# Shaping a minibinder for a PqqD family protein

The target, a PqqD family protein from Methanobacterium: MTELSKSSTIVVSKDVVSCDLGGETAMLDMKEGVYYGLNEMGTIIWEFIQEPVTIHEIIDQIRDEYDVDETTCFNDLTELIGQMAENGLVEIK

The starting design, a 91-residue minibinder: SRIRAAIAHLRTNLSIVKYMKKLKDAEKRYLEEDLGIHVPNLEPEYAAQEAAAEANPRRPALYIIADDRMIEMLEDWIAELEVELAELLAQ

The binder lays a short strand alongside target Tyr35 to Asn39, pairing backbone with backbone. The loop before that strand meets the target helices bearing Met41, Asp76 and Leu80, while binder helices cover target Leu21 and Tyr35.

Structures and outcomes here are computed, not measured, and reflect how each variant's predicted interface is rated. Each step alters the best design so far, called the template. Changed residues always belong to the binder, and their contact partners to the target.

## Step 1: K22M, L62F, I65A

Lys22 has no steady partner, Leu62 nestles among target Tyr36, Leu38 and Met84, and Ile65 lies along Tyr35 to Gly37. How do K22M, L62F and I65A fare?

They score far below the template, with no reliable placement on the target. Phenylalanine may crowd its pocket while alanine gives up packing, but the effects cannot be separated.

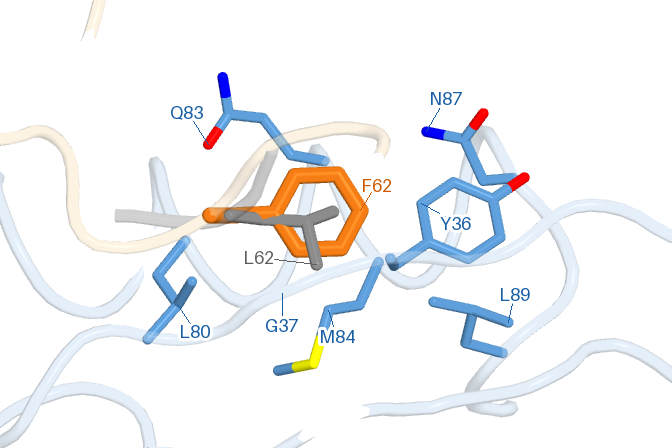
L62F near target Tyr36, Gln83 and Met84, with the old side chain gray, the new one orange and target residues blue. Here and below, any dashes link polar atoms that lie close in one sampled model; a bond that most other predictions lack is treated as absent in the text.

## Step 2: N56Y, I65K

The Asn56 backbone hydrogen-bonds to target Asn39, and the Ile65 backbone pairs with Tyr35. What follows from N56Y and I65K?

The pair is expected to hurt greatly, and the binder's position becomes uncertain. Lysine may be a poor fit because it brings charge to a largely nonpolar contact.

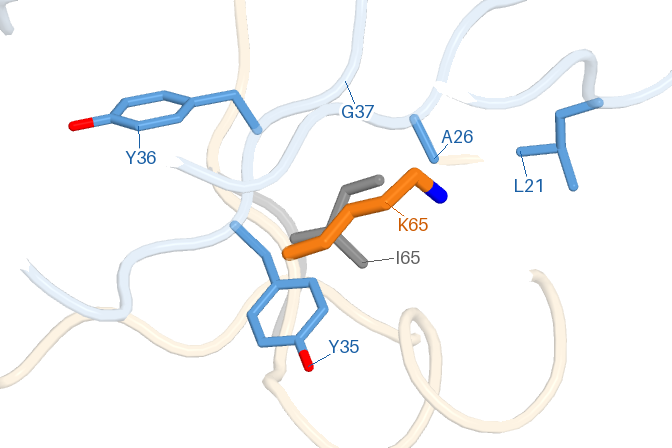
I65K beside target Leu21, Tyr35 and Tyr36.

## Step 3: R59P, L62Y

Arg59 forms salt bridges with target Asp76 and Glu79, while Leu62 occupies the pocket by Tyr36. What do R59P and L62Y do?

This variant falls far below the template and has no dependable pose. Proline cannot form those bridges, and tyrosine may be too large for the pocket.

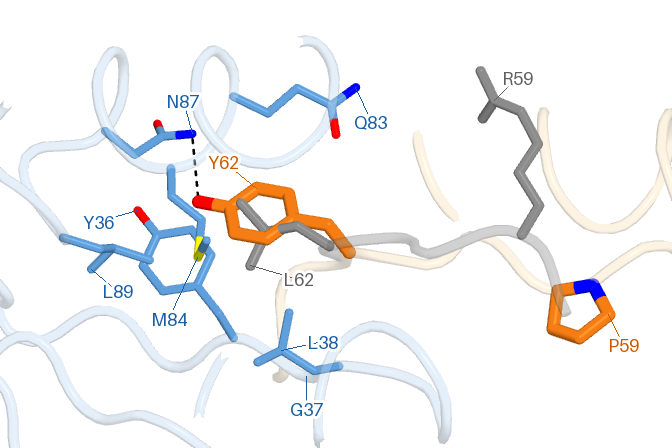
L62Y and R59P, with target Tyr36, Leu38 and Gln83.

## Step 4: E54R, L62V

Glu54 sits near the like-charged target Glu24, and Leu62 reaches Gln83, Met84 and Leu89 as well as Tyr36 and Leu38. Where do E54R and L62V land?

They score above the template and are carried forward. Arg54 forms a salt bridge with Glu24, and Val62 rests against Tyr36, Leu38 and Leu80. Turning repulsion into attraction is a likely benefit, though the smaller valine may also contribute.

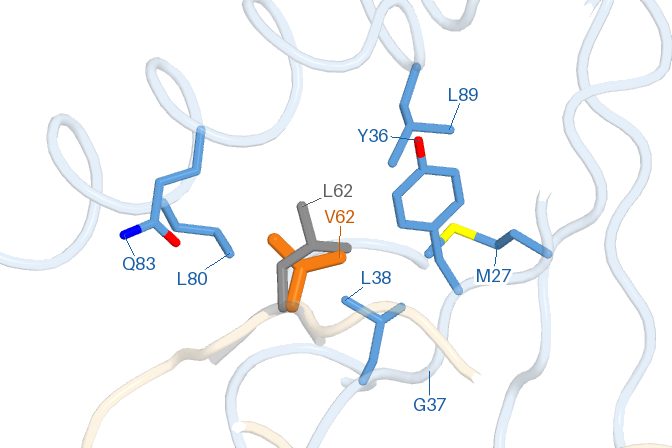
L62V among target Tyr36, Leu38 and Leu80.

## Step 5: A53G, D67E

Ala53 bonds through its backbone to target Asn39, and Asp67 only grazes Gly33 and Tyr35. Do A53G and D67E help or hurt?

They are expected to hurt badly. Glu67 reaches Tyr35, but Gly53 lets go of Asn39 and binder Leu74 leaves target Leu21. Flexible glycine may loosen the helix leading into the binding loop.

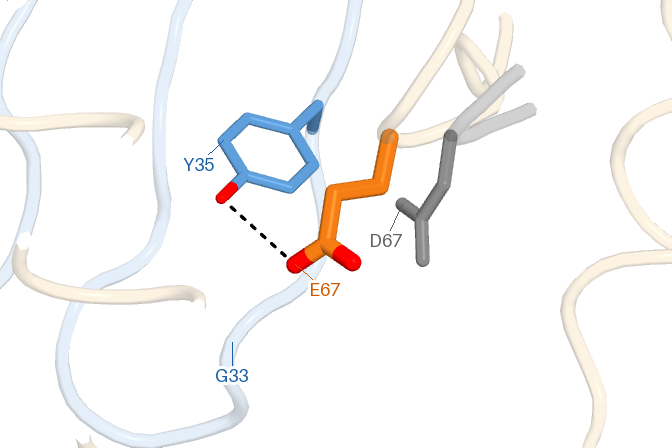
D67E next to target Gly33 and Tyr35.

## Step 6: V17Q, R59Y, A61F

Val17 leans on target Tyr35, Arg59 pairs with Glu79, and the Ala61 backbone bonds to Asn39. What comes of V17Q, R59Y and A61F?

The trio scores far below the template, leaving no trustworthy complex. Losing a nonpolar contact and a salt bridge together could explain this, as could the added bulk.

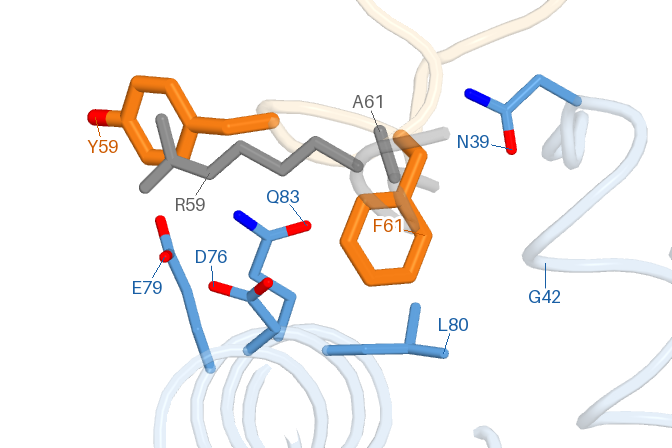
A61F and R59Y near target Asn39, Asp76 and Glu79.

## Step 7: R54Y, V62L

Arg54 bridges to target Glu24, and Val62 touches Tyr36, Leu38 and Leu80. How do R54Y and V62L compare?

They score far lower, and the pose is unresolved. Leucine was accommodated in the starting design, so suspicion falls on tyrosine replacing the salt bridge, although neither change is tested alone.

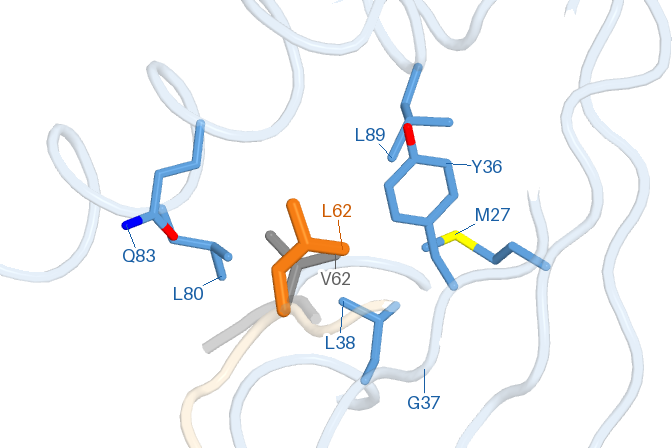
V62L amid target Tyr36, Leu38 and Leu80.

## Step 8: A53E, A61S, Y63W

Ala53 and Ala61 both make backbone bonds to target Asn39, while Tyr63 pairs with Gly37 and lies against Leu38. What happens with A53E, A61S and Y63W?

The result scores below the template. Ser61 and Trp63 add contacts with Asn39, but Glu53 loses its bond, and binder Asn56 and Pro57 release target Asn39 and Met41. The loosened loop seems to outweigh the local gains.

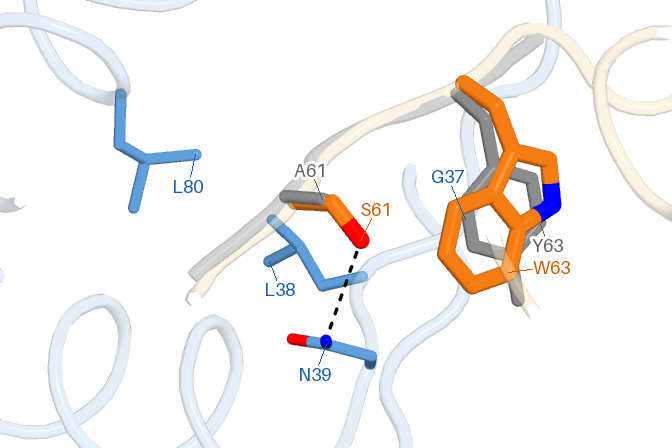
Y63W and A61S along target Gly37, Leu38 and Asn39.

## Step 9: K24R, A61L, I65V

Lys24 hydrogen-bonds to the backbone of target Gly33, Ala61 holds Asn39, and Ile65 covers Tyr35 to Gly37. What is the effect of K24R, A61L and I65V?

Together they are expected to help, and all three join the template. Their hydrogen bonds persist, though Val65 no longer touches Gly37. Binder Asn13 now bonds to target Tyr35 and binder Leu10 meets Leu21, so the gain may come from the first helix settling closer.

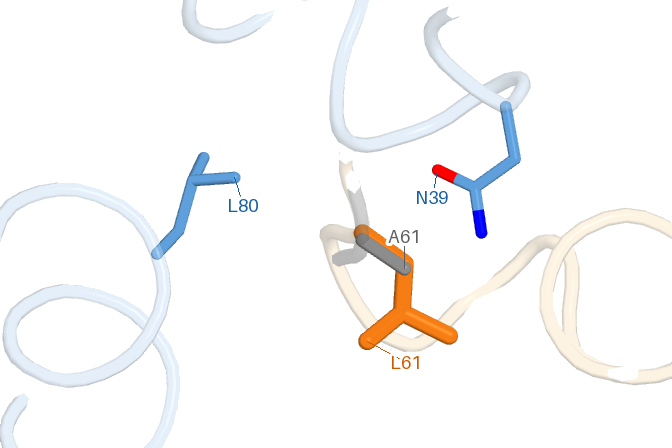
A61L beside target Asn39 and Leu80.

## Step 10: R59S, P60N

Arg59 engages target Asn39 and Glu79, and Pro60 tucks against Met41, Ile45, Asp76 and Leu80. How does the loop take R59S and P60N?

The variant scores far below the template, with no convincing placement. These polar replacements probably sacrifice both the charge pairing and proline's rigid, nonpolar fit.

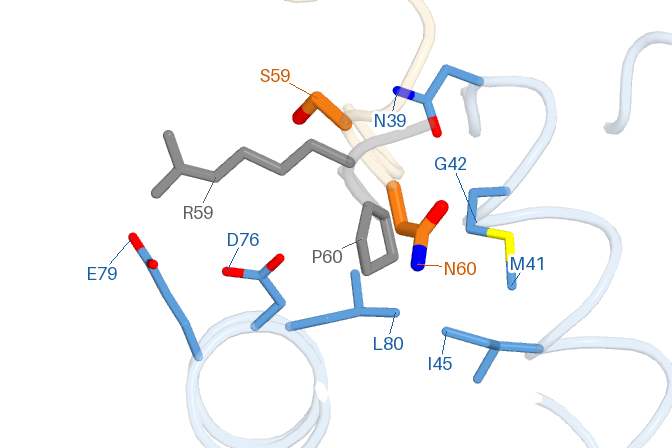
P60N and R59S overlaid on the template's pose, near target Met41, Ile45 and Glu79.

## Step 11: N13D, R59V

Asn13 hydrogen-bonds to target Tyr35, and Arg59 bridges to Glu79. Where do N13D and R59V leave the design?

It scores below the template. Asp13 leaves Tyr35 and merely brushes Cys19, while Val59 keeps the backbone bond to Asn39 without the salt bridge. Binder Leu10 and Ile16 also lose contacts, suggesting a less settled first helix.

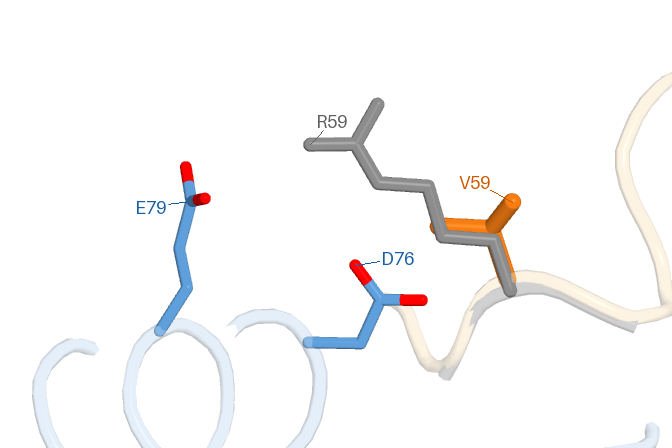
R59V opposite target Asp76 and Glu79.

## Step 12: A53H, Y63L

Ala53 sits against target Asn39, and Tyr63 lies over Gly37 and Leu38. What do A53H and Y63L bring?

They are expected to hurt severely. The binder shifts: His53 has no steady partner, and Leu63 trades the Gly37 backbone bond for contact with Tyr36. Binder Pro60 now pairs with target Asn39, which suggests the strand has slipped out of register.

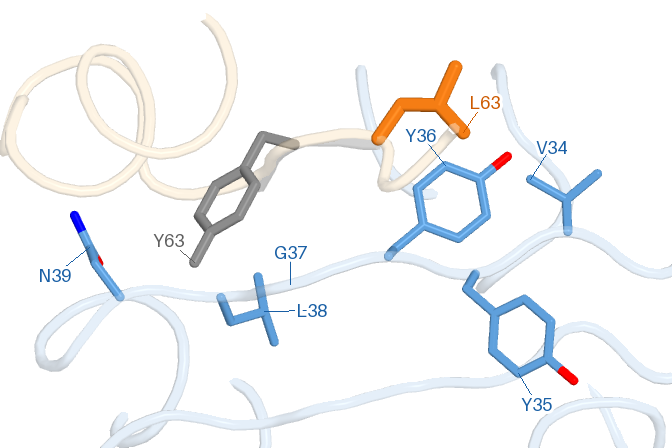
Y63L by target Tyr36, Gly37 and Leu38.

## Step 13: M20E, R54A, Y63F

Met20 touches target Gly33, Arg54 pairs with Glu24, and Tyr63 bonds to Gly37. How do M20E, R54A and Y63F rank?

They score far below the template. Glu20 loses contact, Ala54 only skims Asn39, and Phe63 moves to Val34 and Tyr36. Both the missing salt bridge and the displaced strand are plausible causes.

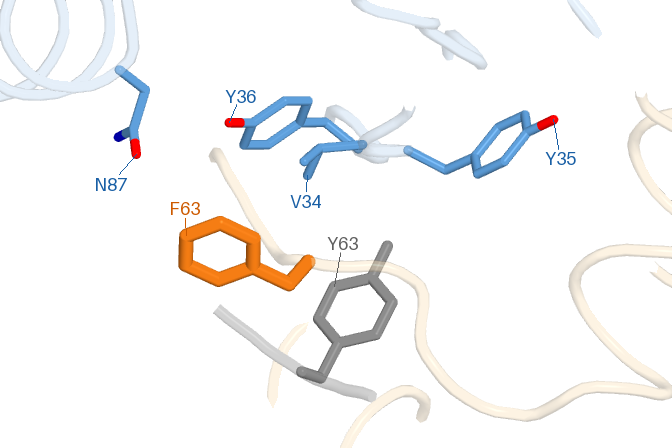
Y63F near target Val34 and Tyr36, with the template overlaid on the variant's pose.

## Step 14: V17D, A53T

Val17 rests on target Tyr35, and Ala53 on Asn39. What results from V17D and A53T?

These changes are expected to hurt greatly, and no clear binding mode emerges. Aspartate probably suits the aromatic contact poorly, and branched threonine is generally less comfortable in a helix than alanine.

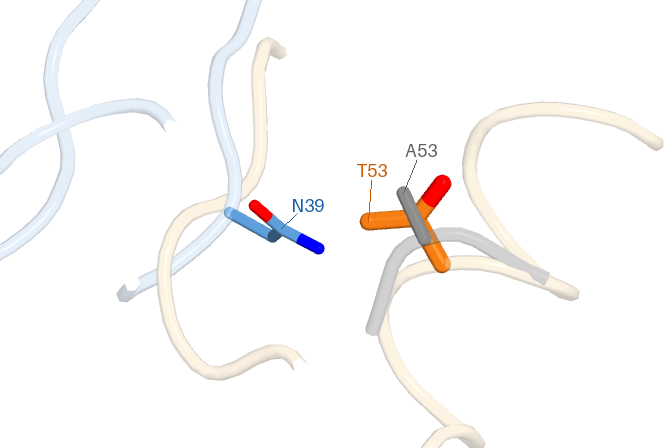
A53T overlaid on the template's pose, beside target Asn39.

## Step 15: R24Y, R58L, P60E

Arg24 bonds to the backbone of target Gly33, Arg58 grazes target Met41 and Tyr66, and Pro60 fits against Ile45 and Asp76. What about R24Y, R58L and P60E?

The combination scores far lower and cannot be placed reliably. One likely problem is glutamate entering a mostly nonpolar niche beside the acidic Asp76.

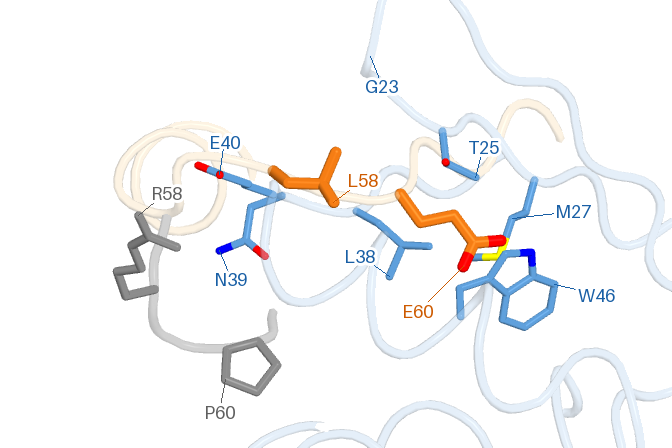
R58L and P60E overlaid on the template's pose, with target Leu38, Asn39 and Glu40.

## Step 16: A53L, P57I, Y63R

Ala53 contacts target Asn39, Pro57 meets Glu40 and Met41, and Tyr63 covers Gly37 and Leu38. How does the interface respond to A53L, P57I and Y63R?

It scores far below the template, with its geometry in doubt. The helix, loop and strand may all be disturbed, but the contacts single out no cause.

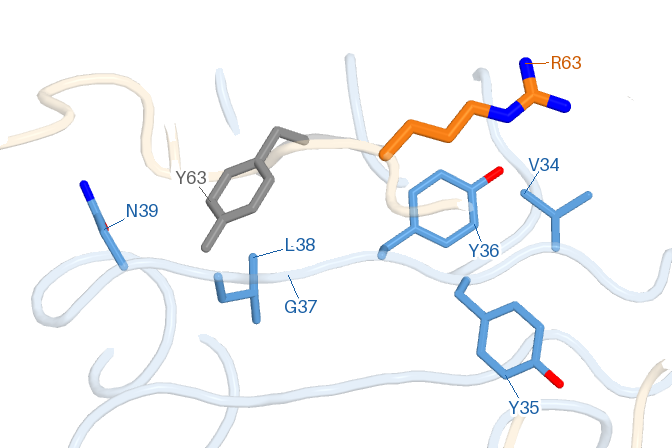
Y63R alongside target Gly37, Leu38 and Asn39.

## Step 17: R58F, Y63F

Arg58 lies at the fringe near target Met41, whereas Tyr63 pairs centrally with Gly37. What is the verdict on R58F and Y63F?

They are expected to hurt badly. The binder docks differently, with Phe58 in the pocket lined by target Tyr36, Leu38 and Leu80, and Phe63 on Tyr35. A new aromatic ring may compete for the pocket that binder Val62 normally fills.

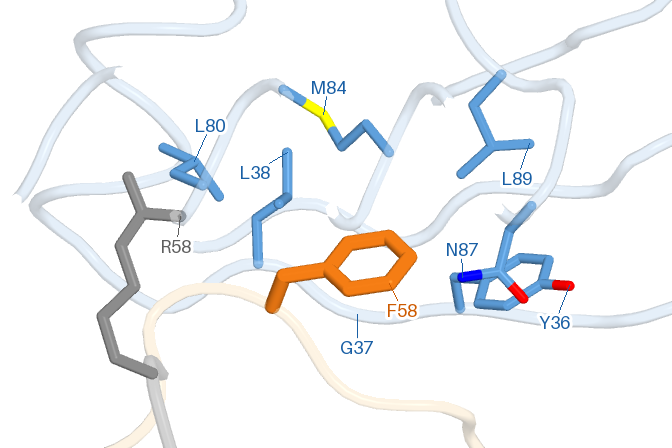
R58F among target Tyr36, Leu38 and Met84, with the template overlaid on the variant's pose.

## Step 18: D67A, W77R

Asp67 now has no steady partner, and Trp77 lies on target Leu21 and Gly22. How do D67A and W77R turn out?

They score above the template and are kept. Ala67 touches Tyr35, while Arg77 stays on Leu21 and adds a salt bridge to Asp20 and a hydrogen bond to its backbone. The binder's first helix gains contacts with target Ser18 and Cys19, though binder Asn13 loses its bonds to Tyr35. Both changes make the binder more positive, which plausibly suits this acidic target.

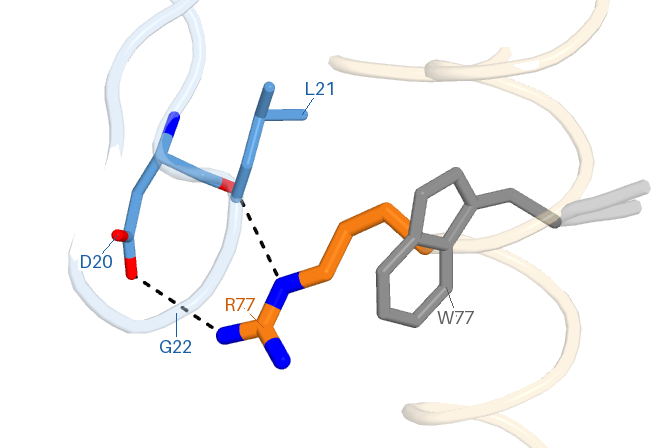
W77R beside target Asp20, Leu21 and Gly22.

## What the target asks of a binder

The best design carries K24R, E54R, A61L, L62V, I65V, D67A and W77R. It scores far above the start, and its interface is predicted with confidence.

Its sequence: SRIRAAIAHLRTNLSIVKYMKKLRDAEKRYLEEDLGIHVPNLEPEYAAQEAAARANPRRPLVYIVAADRMIEMLEDRIAELEVELAELLAQ

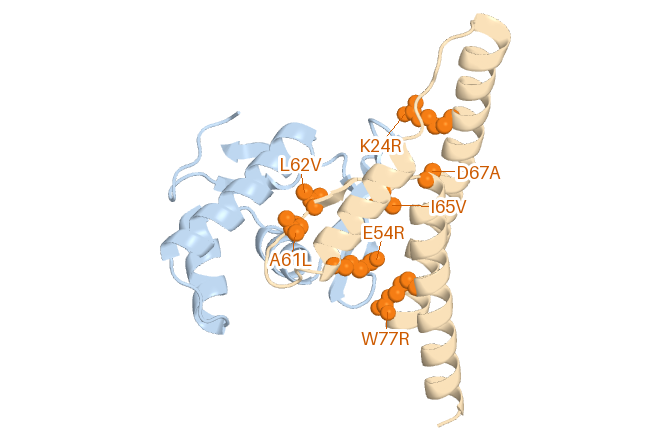
The final complex, with the target pale blue, the binder pale orange and side chains that differ from the start as orange spheres.

Because the changes come in groups, preferences at single positions are inferences. The predictions favor a binder whose backbone at 61, 63 and 65 pairs with target Asn39, Gly37 and Tyr35. Along that stretch they favor compact, nonpolar valines at 62 and 65 and tyrosine at 63, with room for leucine at 61. Around it, they favor a small alanine at 53, proline at 60 against target Met41 and Ile45, and nonpolar residues at 17 and 67 against Tyr35.

At the rim, the favored side chains are positive: binder Arg54, Arg59 and Arg77 face target Glu24, the Asp76 and Glu79 pair, and Asp20, respectively.

The predictions argue against aromatic rings at binder positions 58 and 62, polar side chains at 17 and 60, and lysine at 65. Every variant that replaces Ala53, Arg59, Pro60 or Tyr63 scores lower, so these are the binder residues to preserve while matching the target's charges around them.